Mutating an antibody Fv against a histidine kinase domain protein

The target was a signal transduction histidine kinase dimerisation/phosphoacceptor domain-containing protein from a Gemmatimonadaceae bacterium.

Target sequence: MVDSRNDESAGDCEERIAKFQQLAARLQHDINSPLTALLAEAQMLALDERLPEVHSADVEQIVELARRVAAVVRELDSLRGEVAPA

Starting Fv, numbered sequentially along each chain: VH: QVQLQQSGAELVRPGTSVKVSCKASGYSFAIDVIEWIKQRPGQGLEWIGVILSEVDFVNYNEKFRVKATLTADKSSSTAYMQLSSLTSDDSAVYFCARADGLYWGQGTLVTVSA VL: DIVMTQAAPSVPVTPGESVSISCRSSKSLVNSNGINQLFWFLQRPGQSPQVLIYRASNRASGVPDRFSGSGSGTAFTLRISRVEAEDVGVYYCMQAIETPHTFGSGTRLEIK

Modelled complex:
Amino acid sequence: MVDSRNDESAGDCEERIAKFQQLAARLQHDINSPLTALLAEAQMLALDERLPEVHSADVEQIVELARRVAAVVRELDSLRGEVAPA
Amino acid sequence: QVQLQQSGAELVRPGTSVKVSCKASGYSFAIDVIEWIKQRPGQGLEWIGVILSEVDFVNYNEKFRVKATLTADKSSSTAYMQLSSLTSDDSAVYFCARADGLYWGQGTLVTVSA
Amino acid sequence: DIVMTQAAPSVPVTPGESVSISCRSSKSLVNSNGINQLFWFLQRPGQSPQVLIYRASNRASGVPDRFSGSGSGTAFTLRISRVEAEDVGVYYCMQAIETPHTFGSGTRLEIK
């Protein structure tokens, strides 16, 4: 005796989970791409011998802030790999 | 002088894993951003992903998200790439490079042979 | 993903002559500061890629001035004047405006 409403409810939950996983992946991609560019520019700047010593700390702070943003974005891994009930 | 020195060639069996290292030297910046590139024999170049030297940031090409695992050890200034579940399609030269694109390692040949 | 196209798989050249290598992208490579995020690499036989040009037109340290890059947006050119035997290899363009970074298929410079 199969209740179609029970089957539809389980299918709806799986569909919602898949949508959240797709959103998490898209957000990570859209954030990590500019973060990669930011880190690459900071790395290039850190090797530039024309950079005054007083500004080396500024470059390090920029990289540290990018690392903190990346850590927050990595929390989306749990949505991509683990299902959170709606 | 900026230098990236990679580990030596690997001859491995299908279904196993391999870990390639990339040691950075010649600069004093505490945080290093390393990208990895694949080149199959006679073919072009594919970007695998990038890692910040402390494993708070890893950004993969989705094509390689399951195949490759990027790690790093800041204390030794060394980045690592592990390739899992090896098949003949994984036979290639693998390069590490700085994320700014200006310095490349010498490449590591991985050969997967039954 | 941004598609990078190098229409010529090879370009023959006589030493001492000049040559141009073309690269096109499926999307503009100009960032918010007006800078083109485009690299040119040379890969000599058995070697790793060596950067020649970054940001479309900046020569990397130690690269002779007979190498020059030009172009903007979606169309780029590497010019090599007075080609030498050591210039033999495969030339790749690469975009770095977004990830995954992507490469052209390469243009082989051949002596003849």

Every structure and outcome here was computed, with a prediction of the interface, rather than an experiment, deciding each comparison.

We begin with heavy-chain A30T, I31K and E54Q. In the starting design, our first template, Ala30 had no steady partner, Ile31 rested against target Val63, and Glu54 grazed target Arg67. The step was predicted to impair binding, so the template stayed. Gln54 hydrogen-bonded to target Gln43, but Lys31 left Val63, the pose shifted, and heavy-chain Leu52, Arg98 and Ala99 lost packing. Those losses may have outweighed the new bond.

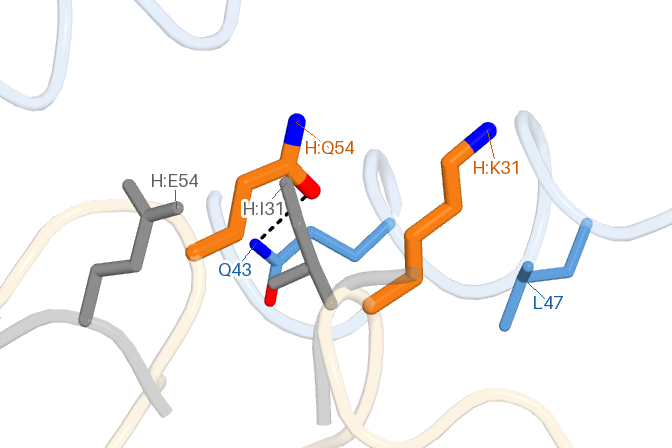
Heavy-chain I31K and E54Q near target Gln43 and Leu47, with the old binder laid onto the new pose, old side chains gray, new ones orange and target residues blue. In every panel, a dashed line is a polar contact in that particular model; the discussion ignores those that don't recur across predictions.

Next came heavy-chain V33N, V55D, D56M and Y103V. Val33 lay against target Leu39 and Gln43, bonding to the latter through its backbone. Val55 made a backbone hydrogen bond to target Arg74, Asp56 formed a salt bridge with target Arg67, and Tyr103 brushed target Leu47. The calculation strongly disfavored this variant and gave no reliable pose. Putting a polar group beside Leu39 and removing the salt bridge were both plausible costs.

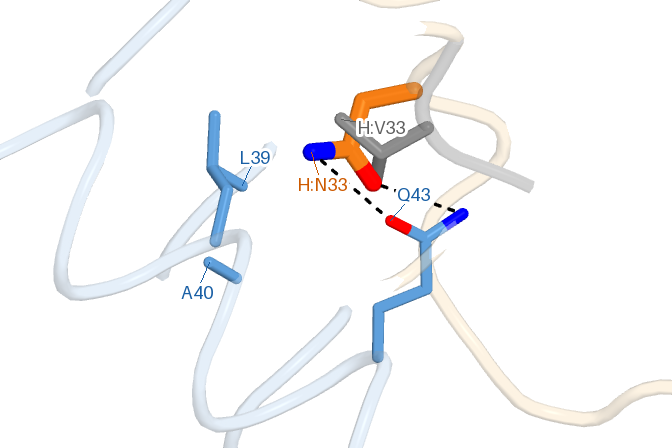
Heavy-chain V33N with target Leu39, Ala40 and Gln43.

The third step combined heavy-chain F29L and N59W with light-chain Q37N and E98K. Phe29 touched target Ala46, and Asn59 hydrogen-bonded to target Asn32 and Thr36. In the light chain, Gln37 bonded to target Glu41 and Glu98 skimmed target Ser33. The modelled interaction got weaker. The Fv could not be placed with confidence, perhaps because a bulky tryptophan could not reproduce the bonds of Asn59, though any of the mutations could have contributed.

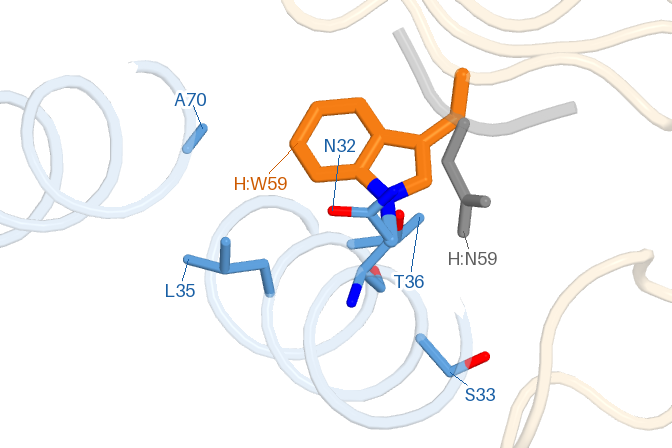
Heavy-chain N59W with target Asn32, Ser33, Leu35, Thr36 and Ala70.

Heavy-chain Y27M and D100P followed. Tyr27 just reached target Leu47, while Asp100, in CDR-H3, leaned on target Met44 and made a backbone hydrogen bond to target Gln43. Predicted binding was about the same, and neither mutation was kept. Pro100 retained the Met44 contact without the bond. Packing was gained and lost elsewhere, and the changes may have cancelled.

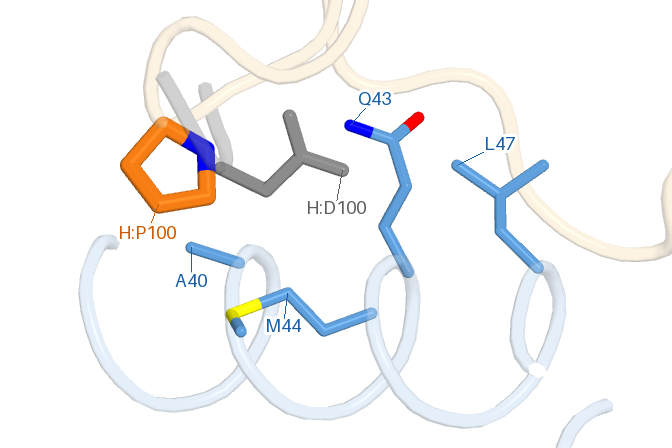
Heavy-chain D100P with target Ala40, Gln43, Met44 and Leu47.

Then came two neighbours in CDR-H2, heavy-chain D56W and F57S. Asp56 paired with target Arg67, and the Phe57 ring covered target Asn32, Leu35, Thr36, Leu39 and Ala70. This variant was expected to be a much weaker binder. No dependable pose emerged. Serine was probably too small and polar for that largely hydrophobic patch, although the salt bridge was removed at the same time.

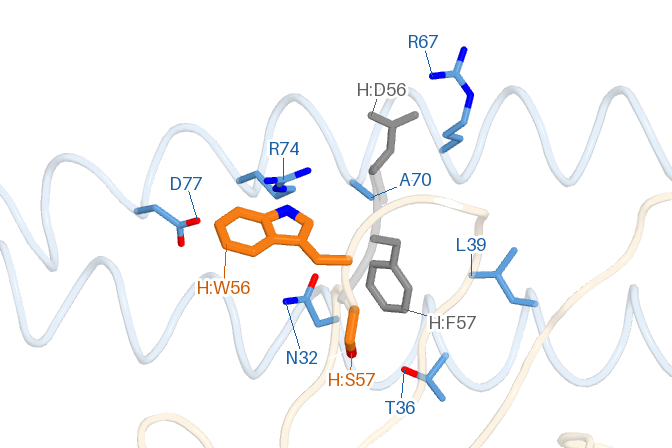
Heavy-chain F57S and D56W, laid onto the template's pose, with target Asn32, Thr36, Leu39, Arg67, Ala70 and Arg74.

The sixth step made light-chain E98D and H101Y in CDR-L3, where Glu98 and His101 only grazed target Ser33 and Thr36, respectively. The calculation had no clear preference, so the template stood. Asp98 hydrogen-bonded to Ser33 and Tyr101 settled against Thr36, but these closer contacts apparently added little.

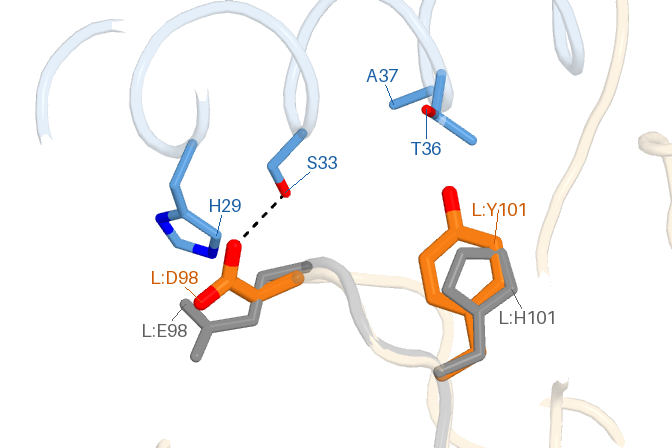
Light-chain E98D and H101Y with target His29, Ser33, Thr36 and Ala37.

Heavy-chain D100H was then paired with light-chain Y54F. Both old residues touched target Met44, and Asp100 also had its backbone bond to target Gln43. The pair was predicted to impair binding. Both new rings kept Met44, and His100 reached target Ala40, but the Gln43 bond disappeared, as did packing by heavy-chain Arg98 and Ala99. The proline variant had tolerated those same losses, so the contacts did not explain this result.

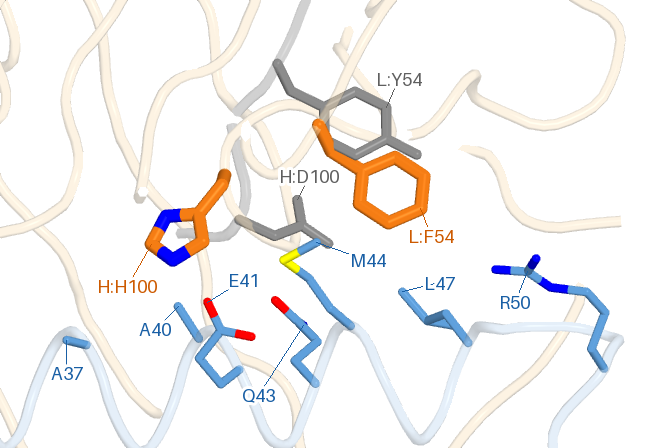
Heavy-chain D100H and light-chain Y54F with target residues including Ala40, Gln43, Met44 and Leu47.

The next mutations were heavy-chain R98Y and light-chain R55Y. Arg98 lay along target Gln43 and Leu47 and hydrogen-bonded to the Gln43 backbone, while Arg55 formed a salt bridge with target Glu41. The result was disfavored by the calculation. Tyr98 still touched Gln43 and Tyr55 met target Met44, but the arginines' polar bonds were gone, and heavy-chain Asp100 lost its hold too. Aromatic packing was probably a poor substitute for them.

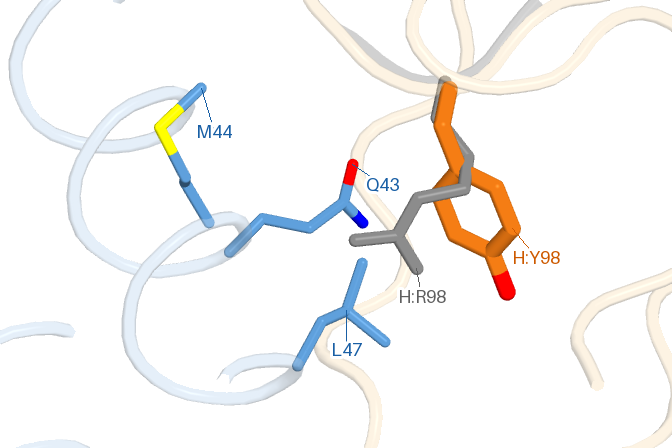
Heavy-chain R98Y with target Gln43, Met44 and Leu47.

Step nine brought heavy-chain V50E and D100Y. Val50 sat against target Thr36, and Asp100 against target Gln43 and Met44. The modelled interaction hardly changed in strength, and the template was retained. In a shifted pose, Glu50 stayed on Thr36, while Tyr100 spread over target Ala40, Glu41 and Met44 and hydrogen-bonded to Glu41. Lost packing, including that of heavy-chain Phe57 with target Leu35, may have offset the gains.

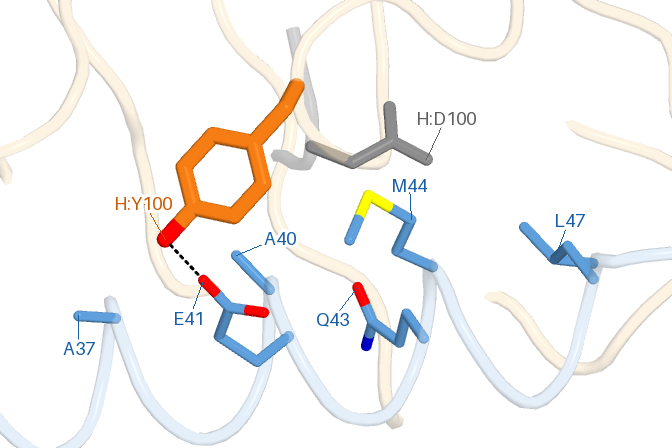
Heavy-chain D100Y with target Ala37, Ala40, Glu41, Gln43, Met44 and Leu47.

The tenth step joined heavy-chain I31K, V33L and L52F to light-chain E98D. On the target, the old isoleucine touched Val63, the valine Leu39 and Gln43, the leucine Arg67, and the glutamate, faintly, Ser33. This set was predicted to improve binding, and it became the template.

The pose shifted, and Lys31 formed a salt bridge with target Glu60. Leu33 met target Leu39 and Ala40, Phe52 met target Leu39 and Val63, and Asp98 bonded to Ser33. Fuller hydrophobic cover around Leu39 was a likely benefit. Notice that I31K had already appeared in a disfavored set and E98D in a neutral one, so the credit belonged to the combination.

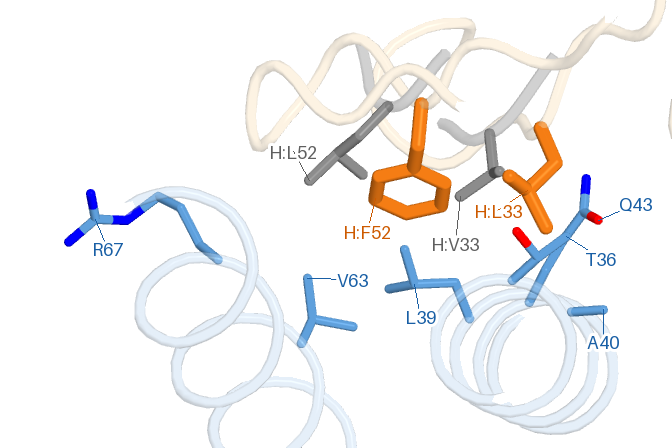
Heavy-chain V33L and L52F with target Thr36, Leu39, Ala40, Gln43, Val63 and Arg67.

Onto that template went heavy-chain F57G and light-chain N31F, I97N and D98Y. Phe57 still covered its patch around target Leu35 and Leu39. Light-chain Asn31 had no steady partner, Ile97 brushed target Ser33, and Asp98 bonded to it. The modelled interaction became far weaker, with no trustworthy pose. As with serine earlier, losing the ring at heavy-chain position 57 was a likely cause, though again it was not tested alone.

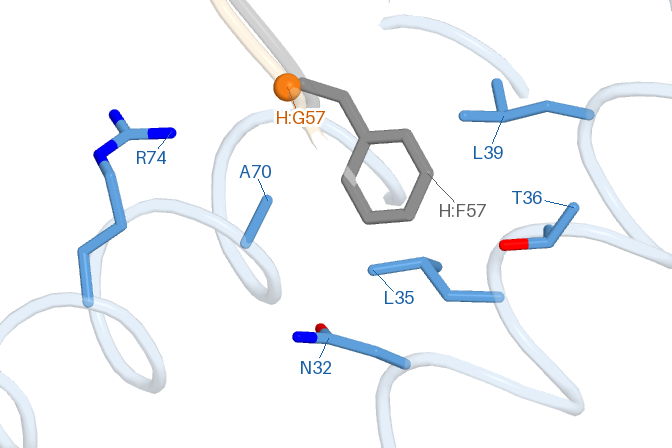
Heavy-chain F57G, laid onto the template's pose, with target Asn32, Leu35, Thr36, Leu39, Ala70 and Arg74.

Heavy-chain L33A and A99L came next. Leu33, in CDR-H1, rested on target Leu39 and Ala40, whereas Ala99, in CDR-H3, scarcely reached target Gln43. The calculation favored the pair, and both were carried forward. The new side chains made only glancing contacts, but heavy-chain Phe52 left target Val63 and now spanned target Thr36, Leu39, Ala40 and Gln43. The smaller residue at position 33 may have made room for that ring. The gain came even though heavy-chain Lys31 lost its salt bridge and heavy-chain Asp32 its hydrogen bond to Gln43.

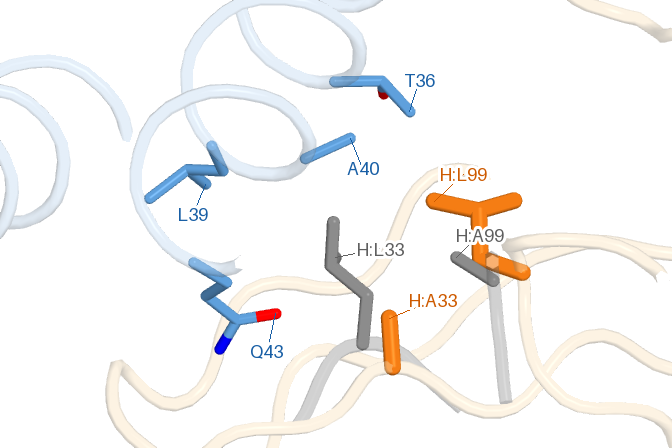
Heavy-chain L33A and A99L with target Thr36, Leu39, Ala40 and Gln43.

Step thirteen made heavy-chain F52M and L99N with light-chain R55K and P100A. Phe52 occupied the site just described. The others touched the target lightly, Leu99 at Thr36 and Ala40, Arg55 at Met44, and Pro100 at His29. A far weaker binder was expected, and its pose was uncertain. A flexible methionine may have failed to replace the flat ring, or the other mutations may have unsettled the loops.

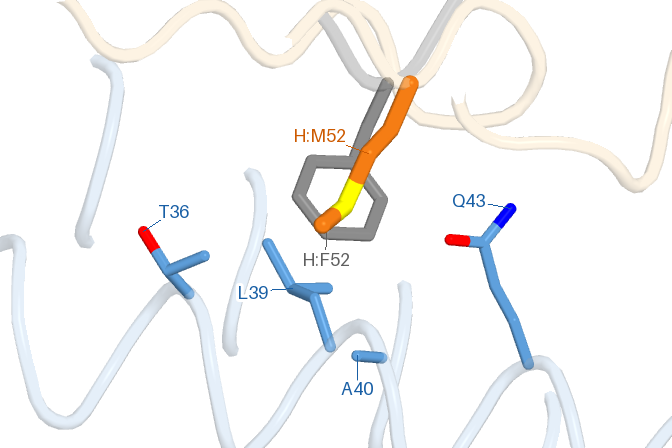
Heavy-chain F52M with target Thr36, Leu39, Ala40 and Gln43.

Heavy-chain F57Y was then tried with light-chain I97S and T99Q. Phe57 held its usual patch and Ile97 skimmed target Ser33. Thr99 hydrogen-bonded to target His29 and Ser33 and nestled against target Thr36. These mutations were predicted to impair binding severely, leaving no reliable structure to inspect. The tyrosine's hydroxyl might not have fitted the patch, or glutamine might have been too long for the threonine's close bonds.

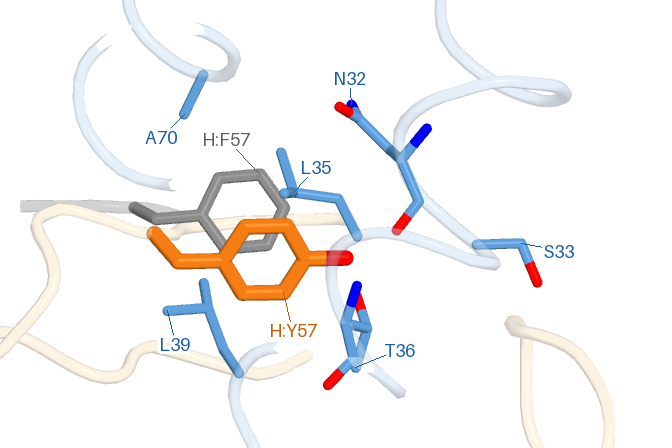
Heavy-chain F57Y, laid onto the template's pose, with target Asn32, Ser33, Leu35, Thr36, Leu39 and Ala70.

Then came heavy-chain A30T and D32M with light-chain H101Y. Ala30 and Asp32, in CDR-H1, only grazed target Gln43, and His101 had no steady contact. The modelled interaction got stronger, making this the new template. Met32 lay against target Met44, as did heavy-chain Asp100. Heavy-chain Thr30 and Ala33 made backbone hydrogen bonds to Gln43, while Tyr101 merely brushed target Thr36. Trading a poorly engaged charge for a hydrophobic partner to Met44 plausibly helped, alongside the new bonds.

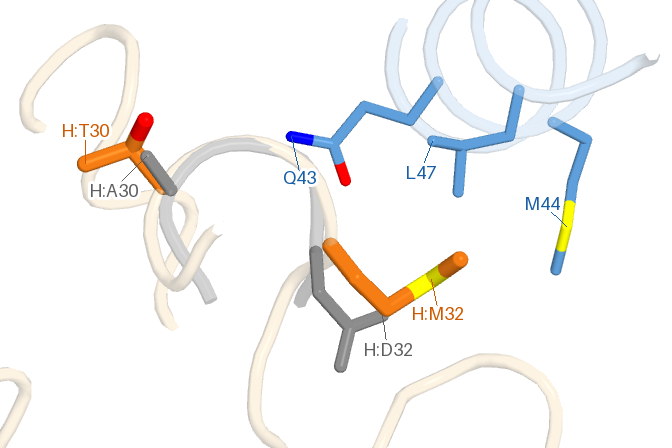
Heavy-chain D32M and A30T with target Gln43, Met44 and Leu47.

The following step made heavy-chain M32T and E54L with light-chain D98S. Met32 touched target Met44, Glu54 by now bonded to target Gln43 and leaned on target Val63, and Asp98 bonded to target Ser33. The calculation disfavored the change. Ser98 kept its bond, but heavy-chain Thr32 and Asp100 no longer packed against Met44, and Leu54 could not bond to Gln43. That pointed to the heavy-chain mutations as the likelier cause.

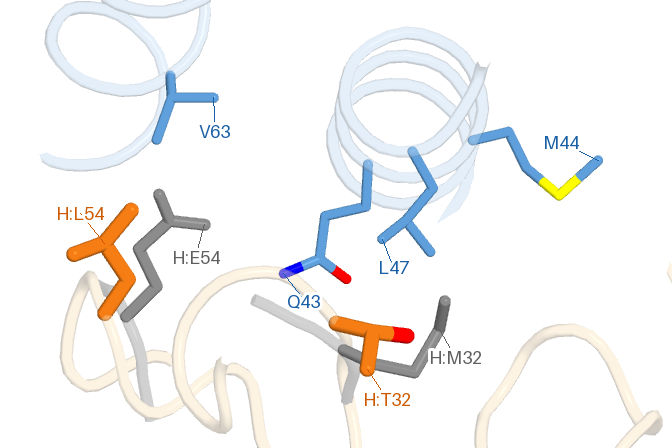
Heavy-chain M32T and E54L with target Gln43, Met44, Leu47 and Val63.

Step seventeen combined heavy-chain S28N and E54Q with light-chain Q37M and A96T. Ser28 and Ala96 lacked steady partners, Glu54 engaged target Gln43 and Val63, and Gln37 just reached target Glu41. Predicted binding was essentially unchanged, and the template stayed. Gln54 preserved the glutamate's contacts, suggesting that hydrogen bonding mattered more there than charge. The other new residues remained peripheral.

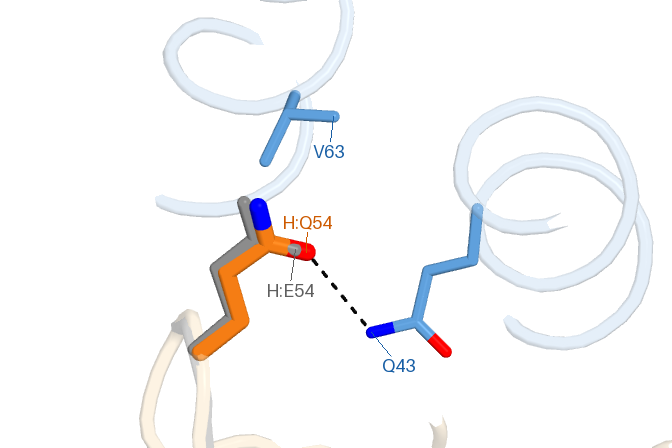
Heavy-chain E54Q with target Gln43 and Val63.

The best design was therefore the one from step fifteen, expected to be a far stronger binder than the start and with a confidently predicted interface. It carried heavy-chain A30T, I31K, D32M, V33A, L52F and A99L, and light-chain E98D and H101Y.

Final Fv: VH: QVQLQQSGAELVRPGTSVKVSCKASGYSFTKMAIEWIKQRPGQGLEWIGVIFSEVDFVNYNEKFRVKATLTADKSSSTAYMQLSSLTSDDSAVYFCARLDGLYWGQGTLVTVSA VL: DIVMTQAAPSVPVTPGESVSISCRSSKSLVNSNGINQLFWFLQRPGQSPQVLIYRASNRASGVPDRFSGSGSGTAFTLRISRVEAEDVGVYYCMQAIDTPYTFGSGTRLEIK

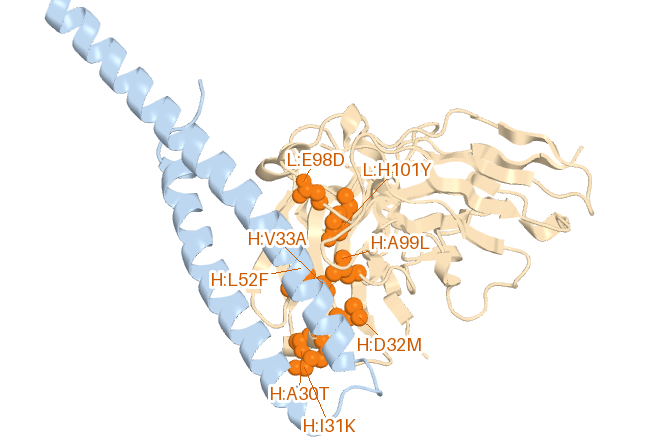
The whole final complex, with the target pale blue, the binder pale orange and side chains that differ from the start as orange spheres.

So what did this target want? The predictions favored phenylalanines at heavy-chain positions 52 and 57, covering the helical surface around target Thr36 and Leu39, together with a small residue at heavy-chain 33 and leucine at heavy-chain 99. They favored a hydrophobic heavy-chain Met32 against target Met44, and hydrogen bonds to target Gln43 from the CDR-H1 backbone and a glutamate or glutamine at heavy-chain 54.

Around that core, the preferred design kept short polar side chains, with heavy-chain Asn59 at target Asn32 and Thr36, and light-chain Asp98 and Thr99 at target Ser33. Salt bridges linked light-chain Arg55 to target Glu41 and heavy-chain Glu62 to target Arg80.

The calculation disfavored every set that replaced either phenylalanine, heavy-chain Asn59 or Arg98, or light-chain Arg55 or Thr99. Those were the replacements to avoid, with the caution that each was tried only alongside other mutations.